# Editing a nanobody against a Cyanovirin-N-like protein

The target is a Cyanovirin-N-like protein from Dothideomycetes.

Target sequence: MSFSKSSHTIALSSDSFLSAKCRTCGGEWQDSSVRLNDFLGNEDGAFQLGDRDFSLTAKDAAIEQTEDCCVLKACLRKRDGSWQEASVELDAFISNQDGELCL

Starting nanobody, numbered sequentially along the chain: QVQLQESGGGLVEAGGSLRLSCLGSGLTFDNYDMGWFRQAPGKEREFVASINMRTGRINYADSVKGRFTISRDNAKNTVYLQMSSLKPEDTAVYYCAGLWNTGIFVWGQGTQVTVSS

The two are predicted to dock like this:
């Protein structure tokens, strides 16, 4: 189940920490966070899975919620020094497991 | 629309090899990433390997470095995972994944790999 449909107060801090209040199986709300820099990198202006530290070469990183998902957006620096708008649907690979955000 | 189709899973003895394939369809070739994740029974899904289809940049999880090789064939829009020196702990459903620069993230259906001791 995608985390954004069972979580609220979703925020991005320090350009790489995703945090939320996630619903547990018991119906309680639990604070949880995951560090996106641990699994997302920047490869020539695109998010790269299994890489790290995307935020070091990013600007304007932000979370946007759409009707169906939570999207990370940023401008990522390309090898030629220009900036590329990039995004990734976080709900596709982040879930809420009994109040914890998981990959 | 974008679809990913895995093949190549099966049963293999420890120490053996398998090659997984993932065919993408409905894609134009933009800057995007393809890769493999796996999920063993009772465990969380974990990253295995990725390759940027435009640049060729490769990443591996530490648990598979030196044993698994990811590669691409852009003409066929296909990614491969060559698995060698397989261990029982490699037993899992292996999922192909694709991430496009537009933010679209697609999973394949998964293919079972079982490594017997």
């Amino acid at each position: 189940m995608s985390f954004s449909k069972s979580s609220h107060t979703i925020a991005l801090s320090s350009d790489s920490f995703l945090s939320a209040k996630c619903r547990t199986c018991g119906g309680e709300w639990q604070d949880s966070s995951v560090r996106l820099n641990d699994f997302l990198g920047n490869e020539d202006g695109a998010f790269q899975l299994g890489d790290r530290d995307f935020s070091l070469t990013a600007k304007d990183a932000a979370i946007e919620q759409t009707e169906d998902c939570c999207v990370l957006k940023a401008c990522l620096r390309k090898r030629d020094g220009s900036w590329q708008e990039a995004s990734v649907e976080l709900d596709a690979f982040i879930s809420n497991q009994d109040g914890e955000l998981c990959l | 629309q974008v679809q990913l189709q895995e093949s190549g899973g099966g049963l293999v003895e420890a120490g053996g090899s398998l090659r997984l394939s993932c065919l993408g369809s409905g894609l134009t070739f933009d800057n995007y990433d393809m890769g493999w994740f796996r999920q063993a029974p009772g465990k969380e899904r974990e990253f295995v390997a990725s390759i940027n289809m435009r640049t060729g940049r490769i990443n591996y999880a530490d648990s598979v470095k030196g044993r698994f090789t990811i590669s691409r064939d852009n003409a066929k829009n296909t990614v491969y995972l060559q698995m060698s020196s397989l261990k029982p702990e490699d037993t899992a459903v292996y999922y192909c994944a694709g991430l496009w620069n537009t933010g679209i993230f697609v999973w394949g259906q998964g293919t079972q790999v079982t490594v017997s001791s």

All structures and outcomes here come from computation, and none reflects a measured affinity.

1. The first variant makes the edit S50Q in the binder's CDR2, and the predicted effect is strongly negative. In the starting design, S50 hydrogen-bonds to target Q48 and to the backbone of target L49, and lies against L49. With glutamine there, the complex has no reliable modelled arrangement, so new contacts cannot be assigned. Glutamine can also form hydrogen bonds, but it is much longer than serine and probably lacks room so close to this target strand. The starting design remains the parent sequence.

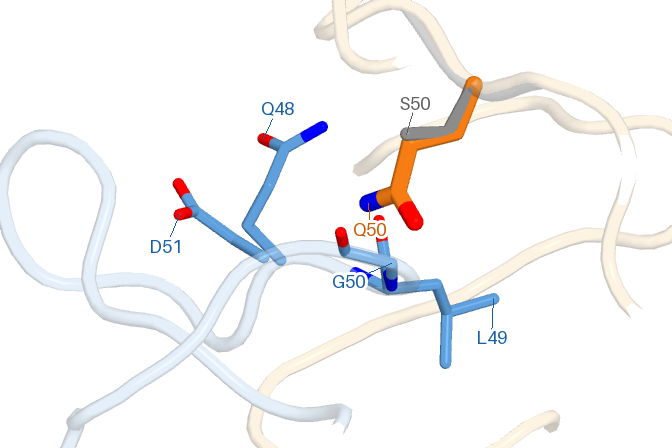
S50Q laid onto the parent's pose near target Q48, L49, G50 and D51, with the old side chain gray, the new one orange and target residues blue. Only one of the repeated predictions is pictured each time, with dashes for its possible hydrogen bonds; some don't hold up in repeat predictions, and the text doesn't count them.

2. S50G, R54E and R57L are made together in CDR2, with a strongly negative predicted effect. In the parent, binder R54 forms a salt bridge with target D44, and binder R57 with target E43 and D51. The edits remove both positive charges, introduce a negative one where the binder faces D44, and take away the hydroxyl of S50. The variant cannot be placed on the target with confidence. A poorer match to this acidic surface is a plausible cause, though no single edit can be blamed. All three are discarded.

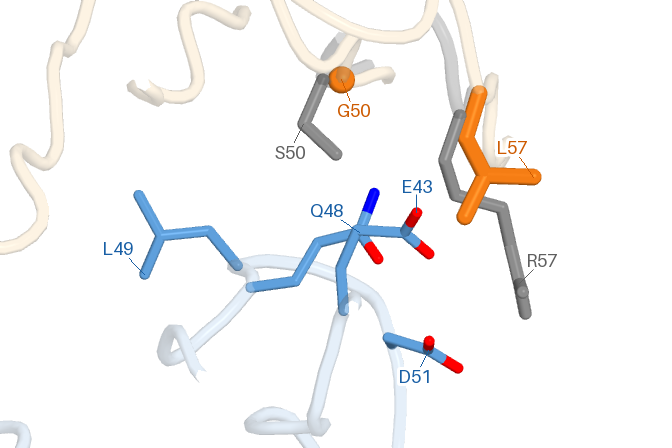
The R57L and S50G edits with target E43, Q48, L49 and D51.

3. For N59Q, also in CDR2, the predicted effect is positive. Binder N59 rests against G50 and D51 in a target loop. Glutamine keeps these contacts and, being one methylene longer, also reaches target Q48. Nearby, the backbone of binder R57 gains a hydrogen bond to Q48, while binder N52 loses its own. The benefit may come from fuller packing around Q48 with a side chain that is still neutral and polar. This variant becomes the parent sequence.

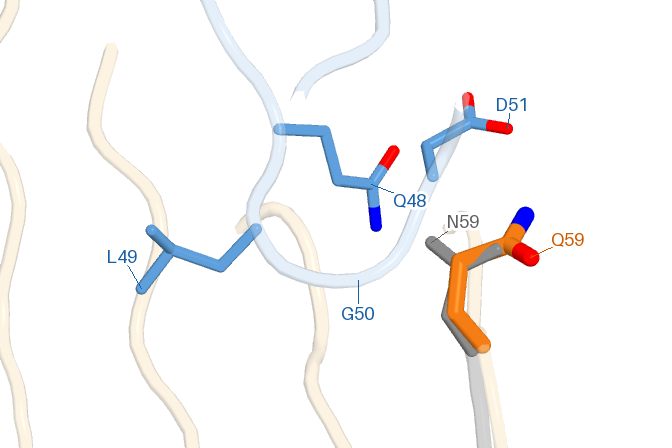
The N59Q edit with target Q48, L49, G50 and D51.

4. The edit I104A in CDR3 has a positive predicted effect. Both isoleucine and alanine only graze target E89, so the direct contact does not explain the result. The changes lie elsewhere: binder F47 now packs against target F39, binder F105 against target V88, and binder W107 against target A92. Meanwhile binder L99 loses contact with target F47, and W107 loses its hydrogen bond to the A92 backbone. Removing the branched side chain may let the neighboring aromatic residues settle differently. A104 joins Q59 in the parent sequence.

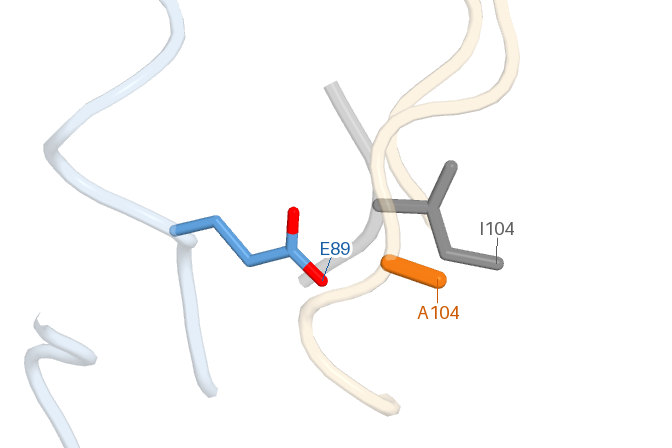
The I104A edit beside target E89.

5. With Q59E in CDR2, the predicted effect is strongly negative. Binder Q59 packs against target Q48, G50 and D51, whereas the glutamate variant yields no dependable model of the complex. The two side chains are nearly the same size and shape, which points to charge as the cause. A carboxylate here would lie beside that of target D51 and probably be repelled by it. The parent keeps Q59.

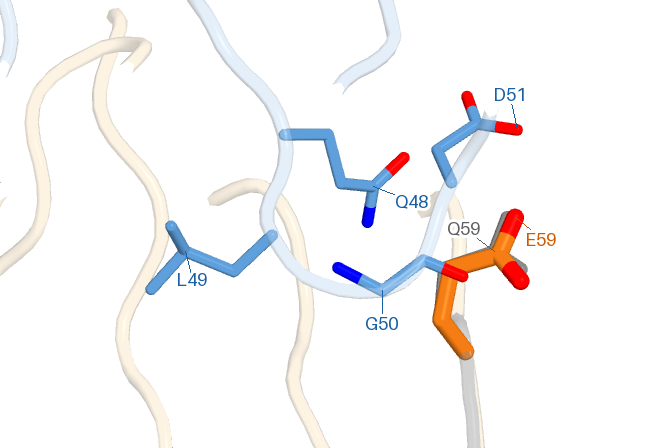
Q59E laid onto the parent's pose near target Q48, L49, G50 and D51.

6. This variant combines N52H and R57Y in CDR2 with G103R in CDR3, and its predicted effect is strongly negative. In the parent, N52 lies against target E43, R57 forms salt bridges with target E43 and D51, and the backbone of G103 hydrogen-bonds to that of target E89. The variant's position on the target is too uncertain to interpret. Histidine adds a ring, tyrosine gives up the positive charge, and arginine puts a long side chain where the two backbones meet. Any of these could be responsible, and none is kept.

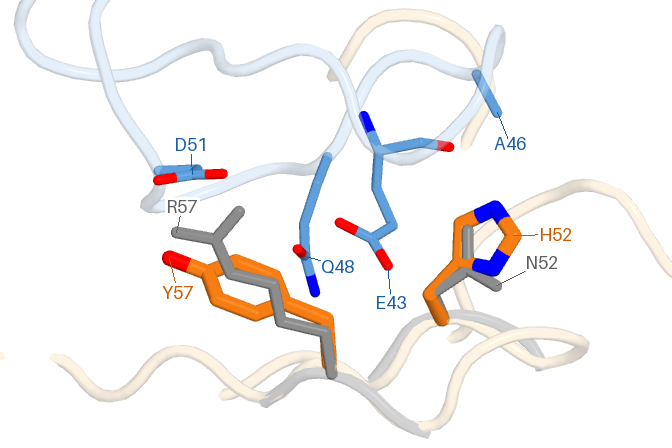
R57Y and N52H laid onto the parent's pose near target E43, A46, Q48 and D51.

7. F105W enlarges an aromatic residue in CDR3, and the predicted effect is strongly negative. Binder F105 sits on a hydrophobic patch formed by target L49, V88, A92 and F93, where two strands meet a helix. With tryptophan, no trustworthy binding arrangement emerges. Phenylalanine probably fills the available space already, leaving too little for the larger indole ring. A hydrophobic site does not necessarily reward a bigger hydrophobic residue. F105 stays.

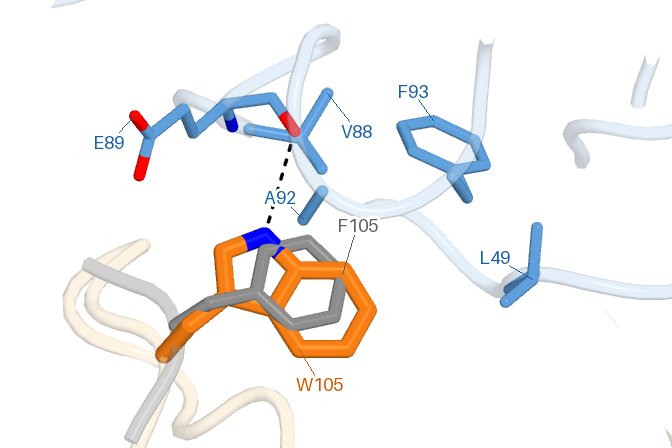
The F105W edit with target L49, V88, E89, A92 and F93.

8. The predicted effect of S50D, in CDR2, is strongly negative. The parent's serine touches target L49 and hydrogen-bonds to its backbone; the aspartate variant finds no convincing placement. Aspartate is larger than serine, and its charge would be costly to bury against a leucine. Taken with S50Q, this suggests a tight site that needs a small, neutral residue. The edit is dropped.

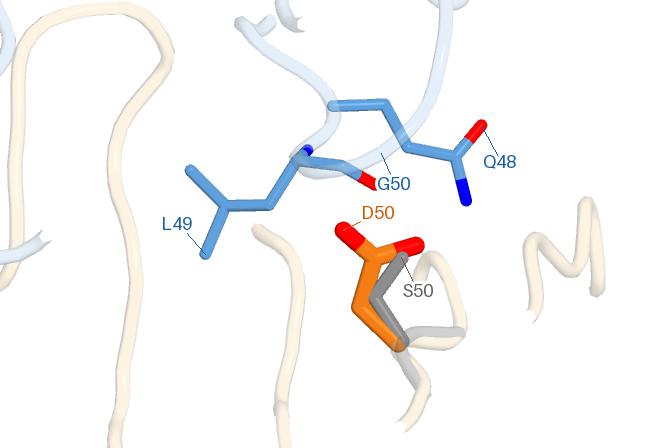
S50D laid onto the parent's pose near target Q48, L49 and G50.

9. N31Q lengthens a side chain in CDR1, with a negative predicted effect. Binder N31 hydrogen-bonds to the backbone of D44 in a target loop. Glutamine loses that bond and only brushes target A46, although binder L99 regains its contact with target F47. The amide group is the same, but the extra methylene probably carries it beyond the position the backbone requires. The parent retains N31.

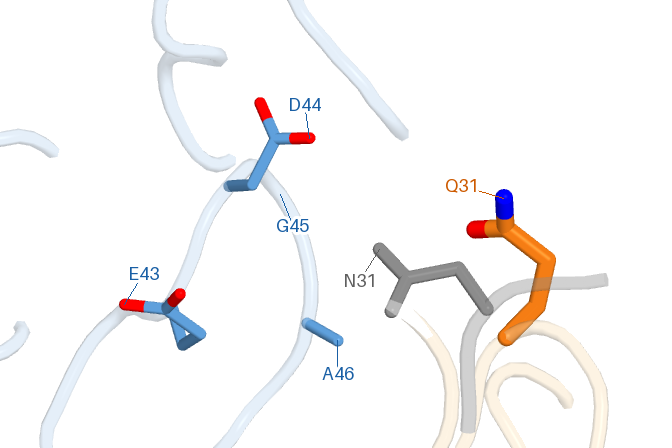
The N31Q edit with target E43, D44, G45 and A46.

10. F29G and D33Q in CDR1 are combined with Q59N in CDR2, and the predicted effect is positive. Binder position 29 makes no lasting target contact before or after. Binder D33 packs against target Q48 and hydrogen-bonds to the L49 backbone; Q33 keeps both interactions, packs against L49 and also bonds to the backbone of target F47. The restored N59 still lies on target G50 and D51 and now hydrogen-bonds to Q48, as do binder S50 and N52. In exchange, S50 no longer packs against L49, and binder R57 loses its salt bridge to E43 and its backbone bond to Q48. Glutamine at position 33 plausibly helps by reaching more of the strand and removing a negative charge, but this variant cannot separate the edits. All three pass into the parent sequence.

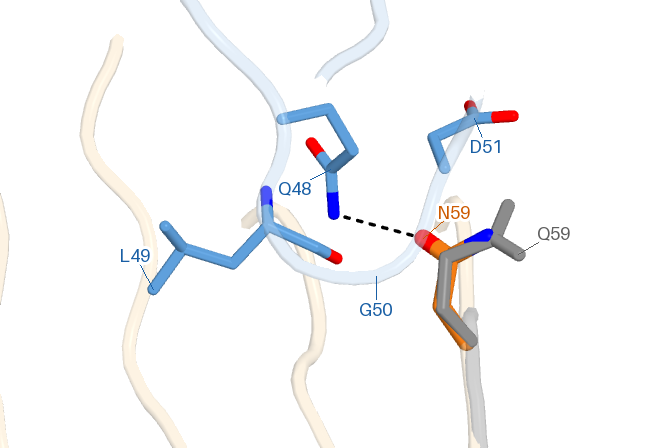
The Q59N edit with target Q48, L49, G50 and D51.

11. For N52V in CDR2, the predicted effect is strongly negative. Binder N52 packs against target E43 and hydrogen-bonds to target Q48, while valine makes only faint contact with either. Binder N31 also loses its bonds to the E43 and D44 backbone, binder F37 leaves target L49, and binder E44 comes near the like-charged target E100. Binder R57 regains its salt bridge with E43, without rescuing the variant. The lost bond to Q48 is unlikely to be the whole explanation, since variant 3 also loses it. A branched, nonpolar residue probably fits this polar site poorly and shifts its neighbors. N52 is retained.

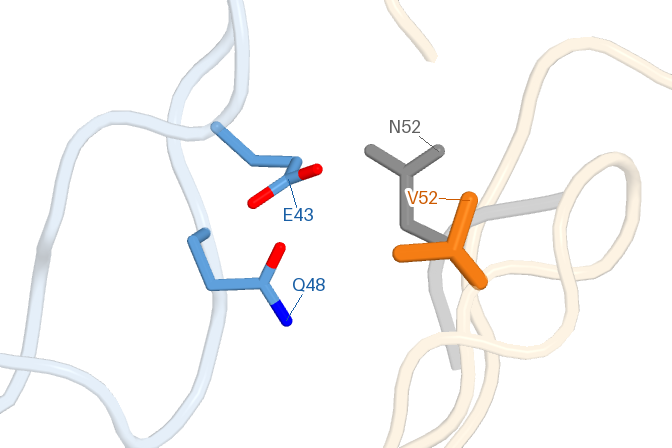
The N52V edit with target E43 and Q48.

12. Shortening CDR1's glutamine with Q33S gives a negative predicted effect. Serine still hydrogen-bonds to the backbone of target L49, but loses the bond to target F47 and the packing against Q48 and L49. In the framework, binder F47 leaves target F39, and binder E44 leaves target S95 and Q97 and approaches target E100. Binder N31 gains contact with target A46, and binder R57 a salt bridge with E43. Serine appears too short to span the strand as glutamine does, and the parent keeps Q33.

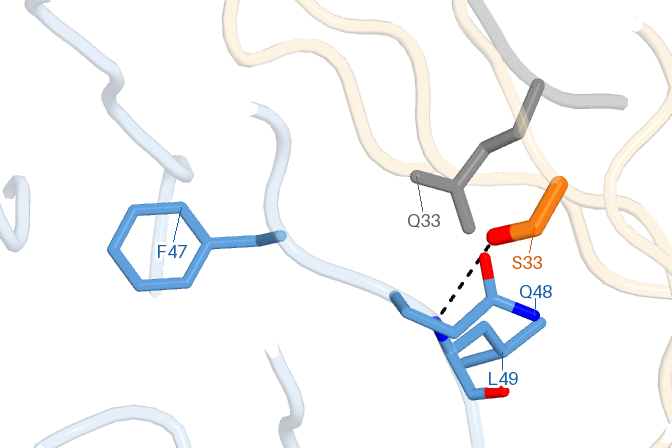
The Q33S edit with target F47, Q48 and L49.

13. Three CDR3 edits, L99I, T102L and G103L, together have a negative predicted effect. Binder L99 packs against target L49 and V88, but isoleucine reaches only L49. Where T102 just grazes target S87, L102 packs against E85 and bonds to S87 through its backbone. The backbone of G103 pairs with that of target S87 and E89, whereas L103 scarcely meets S87. Binder N101 also loses its backbone bond to S87, with further losses at binder N31 and Q33, though the F105 backbone gains a bond to E89. Disrupted pairing between CDR3 and the target strand probably outweighs the gains, but the edits cannot be judged separately. None is carried forward.

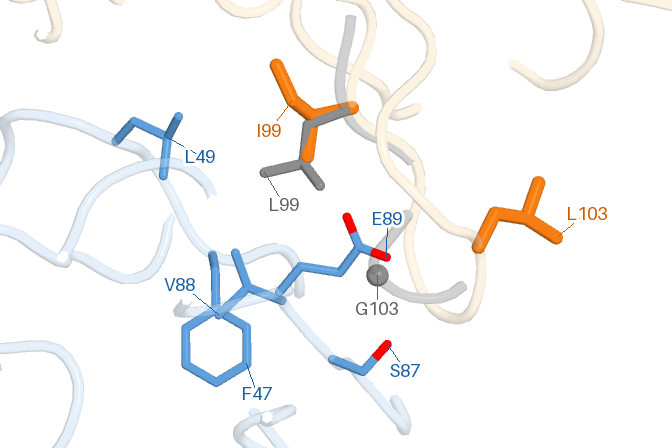
The L99I and G103L edits with target F47, L49, S87, V88 and E89.

14. R54H in CDR2 has an essentially neutral predicted effect. Binder R54 forms a salt bridge with target D44 and hydrogen-bonds to its backbone, but also lies near the positive charge of target K78. Histidine makes only slight contact with D44, giving up the attraction and the repulsion alike. These may roughly cancel, which shows why a salt bridge must be read with its surroundings. The parent is unchanged.

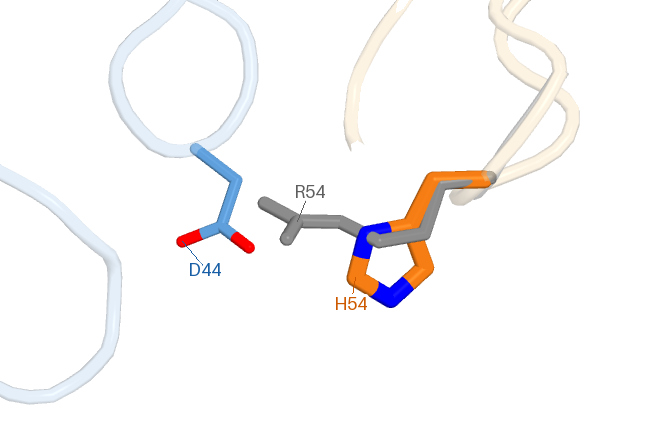
The R54H edit beside target D44.

15. With Q33T in CDR1, the predicted effect is negative. Threonine keeps the packing against target Q48 and L49 and the bond to the L49 backbone, and adds a hydrogen bond to Q48. Like serine, however, it misses the backbone of target F47, and the same framework contacts with target F39, S95 and Q97 disappear. Gains at binder N31, R57 and N59 do not compensate. The losses shared by both short side chains suggest that glutamine's reach matters and helps set the angle of the whole nanobody. Q33 stays.

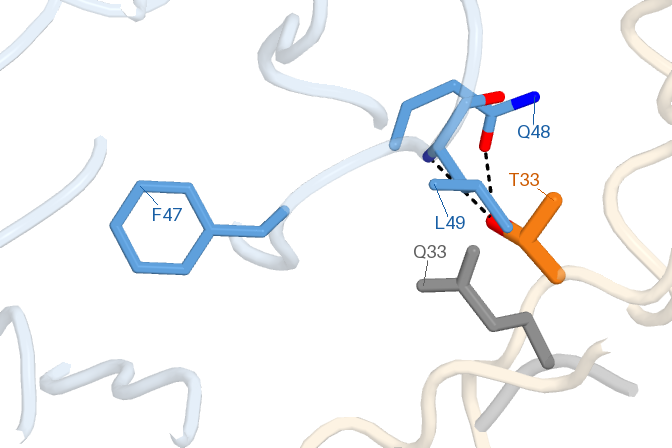
The Q33T edit with target F47, Q48 and L49.

16. The predicted effect of S50T, in CDR2, is negligible. Binder S50 hydrogen-bonds to target Q48 and the L49 backbone, while threonine packs against L49 instead. Binder Q33 loses its packing on L49, and binder E44 gains a bond to the backbone of target M1. Since threonine is tolerated without serine's hydrogen bonds, and glutamine and aspartate are not tolerated, small size and lack of charge seem to matter more than those bonds. The parent keeps serine.

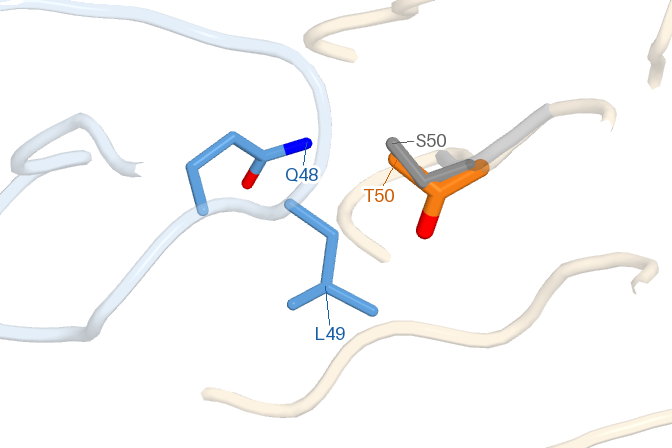
The S50T edit with target Q48 and L49.

17. A104H in CDR3 has a neutral predicted effect. Alanine only skims target E89, whereas histidine hydrogen-bonds to it, and binder E44 gains a bond to the backbone of target M1. The bond to E89 may be worth little if it merely replaces bonds to water. The result also shows that position 104 can hold a larger residue, so the earlier gain from I104A probably reflects isoleucine's branched shape or hydrophobicity rather than size alone. A104 is retained.

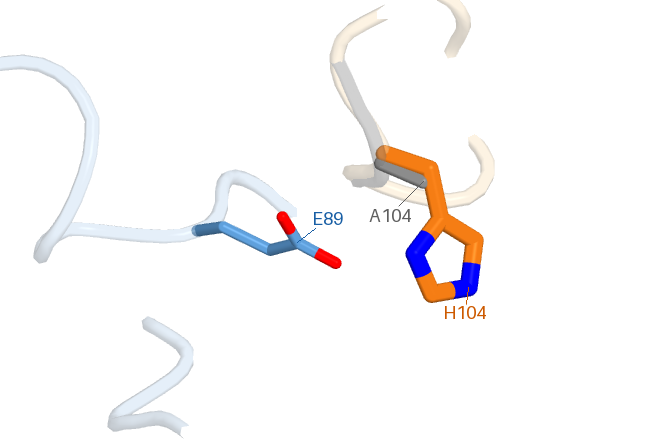
The A104H edit beside target E89.

The best design overall is variant 10, which differs from the start by F29G, D33Q and I104A, with position 59 back at asparagine. Its interface is modelled with confidence, and the combined predicted effect relative to the start is strongly positive.

Final sequence: QVQLQESGGGLVEAGGSLRLSCLGSGLTGDNYQMGWFRQAPGKEREFVASINMRTGRINYADSVKGRFTISRDNAKNTVYLQMSSLKPEDTAVYYCAGLWNTGAFVWGQGTQVTVSS

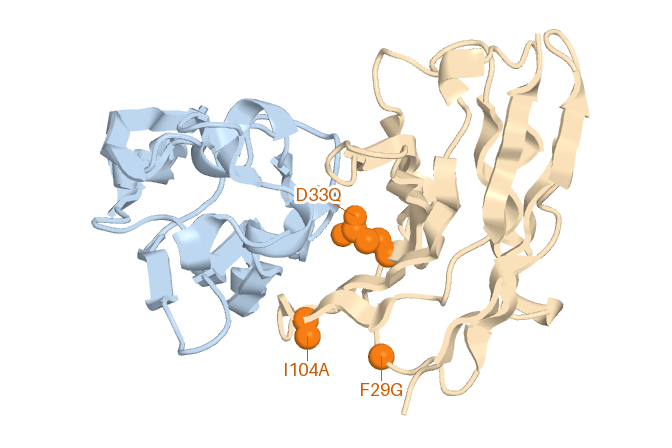
The whole final complex, with the target pale blue, the binder pale orange and side chains that differ from the start as orange spheres.

The predictions favor a binder that grips the target strand from F47 to L49 with neutral polar residues of the right length. Binder position 33 does best with glutamine, which reaches the strand's backbone, and position 50 needs a small residue such as serine or threonine. Asparagine suits position 52, beside target E43 and Q48, and position 31, against the backbone of target E43 and D44. Position 59 accepts either asparagine or glutamine next to target D51. Binder R57 supplies a matching charge for D51, although it is never edited alone, while the charge at binder position 54 appears dispensable.

On the hydrophobic side, the favored design covers target L49, V88 and A92 with binder L99 and F105, and framework F37 and F47 extend the packing to target F93 and F39. Binder N101 and G103 pair their backbones with the target strand at S87 and E89, so glycine is the cautious choice at 103. Position 104 does better with alanine or histidine than with isoleucine. The predictions argue against acidic residues at binder positions 50 and 59, glutamine at 31 or 50, short side chains at 33, valine at 52 and tryptophan at 105.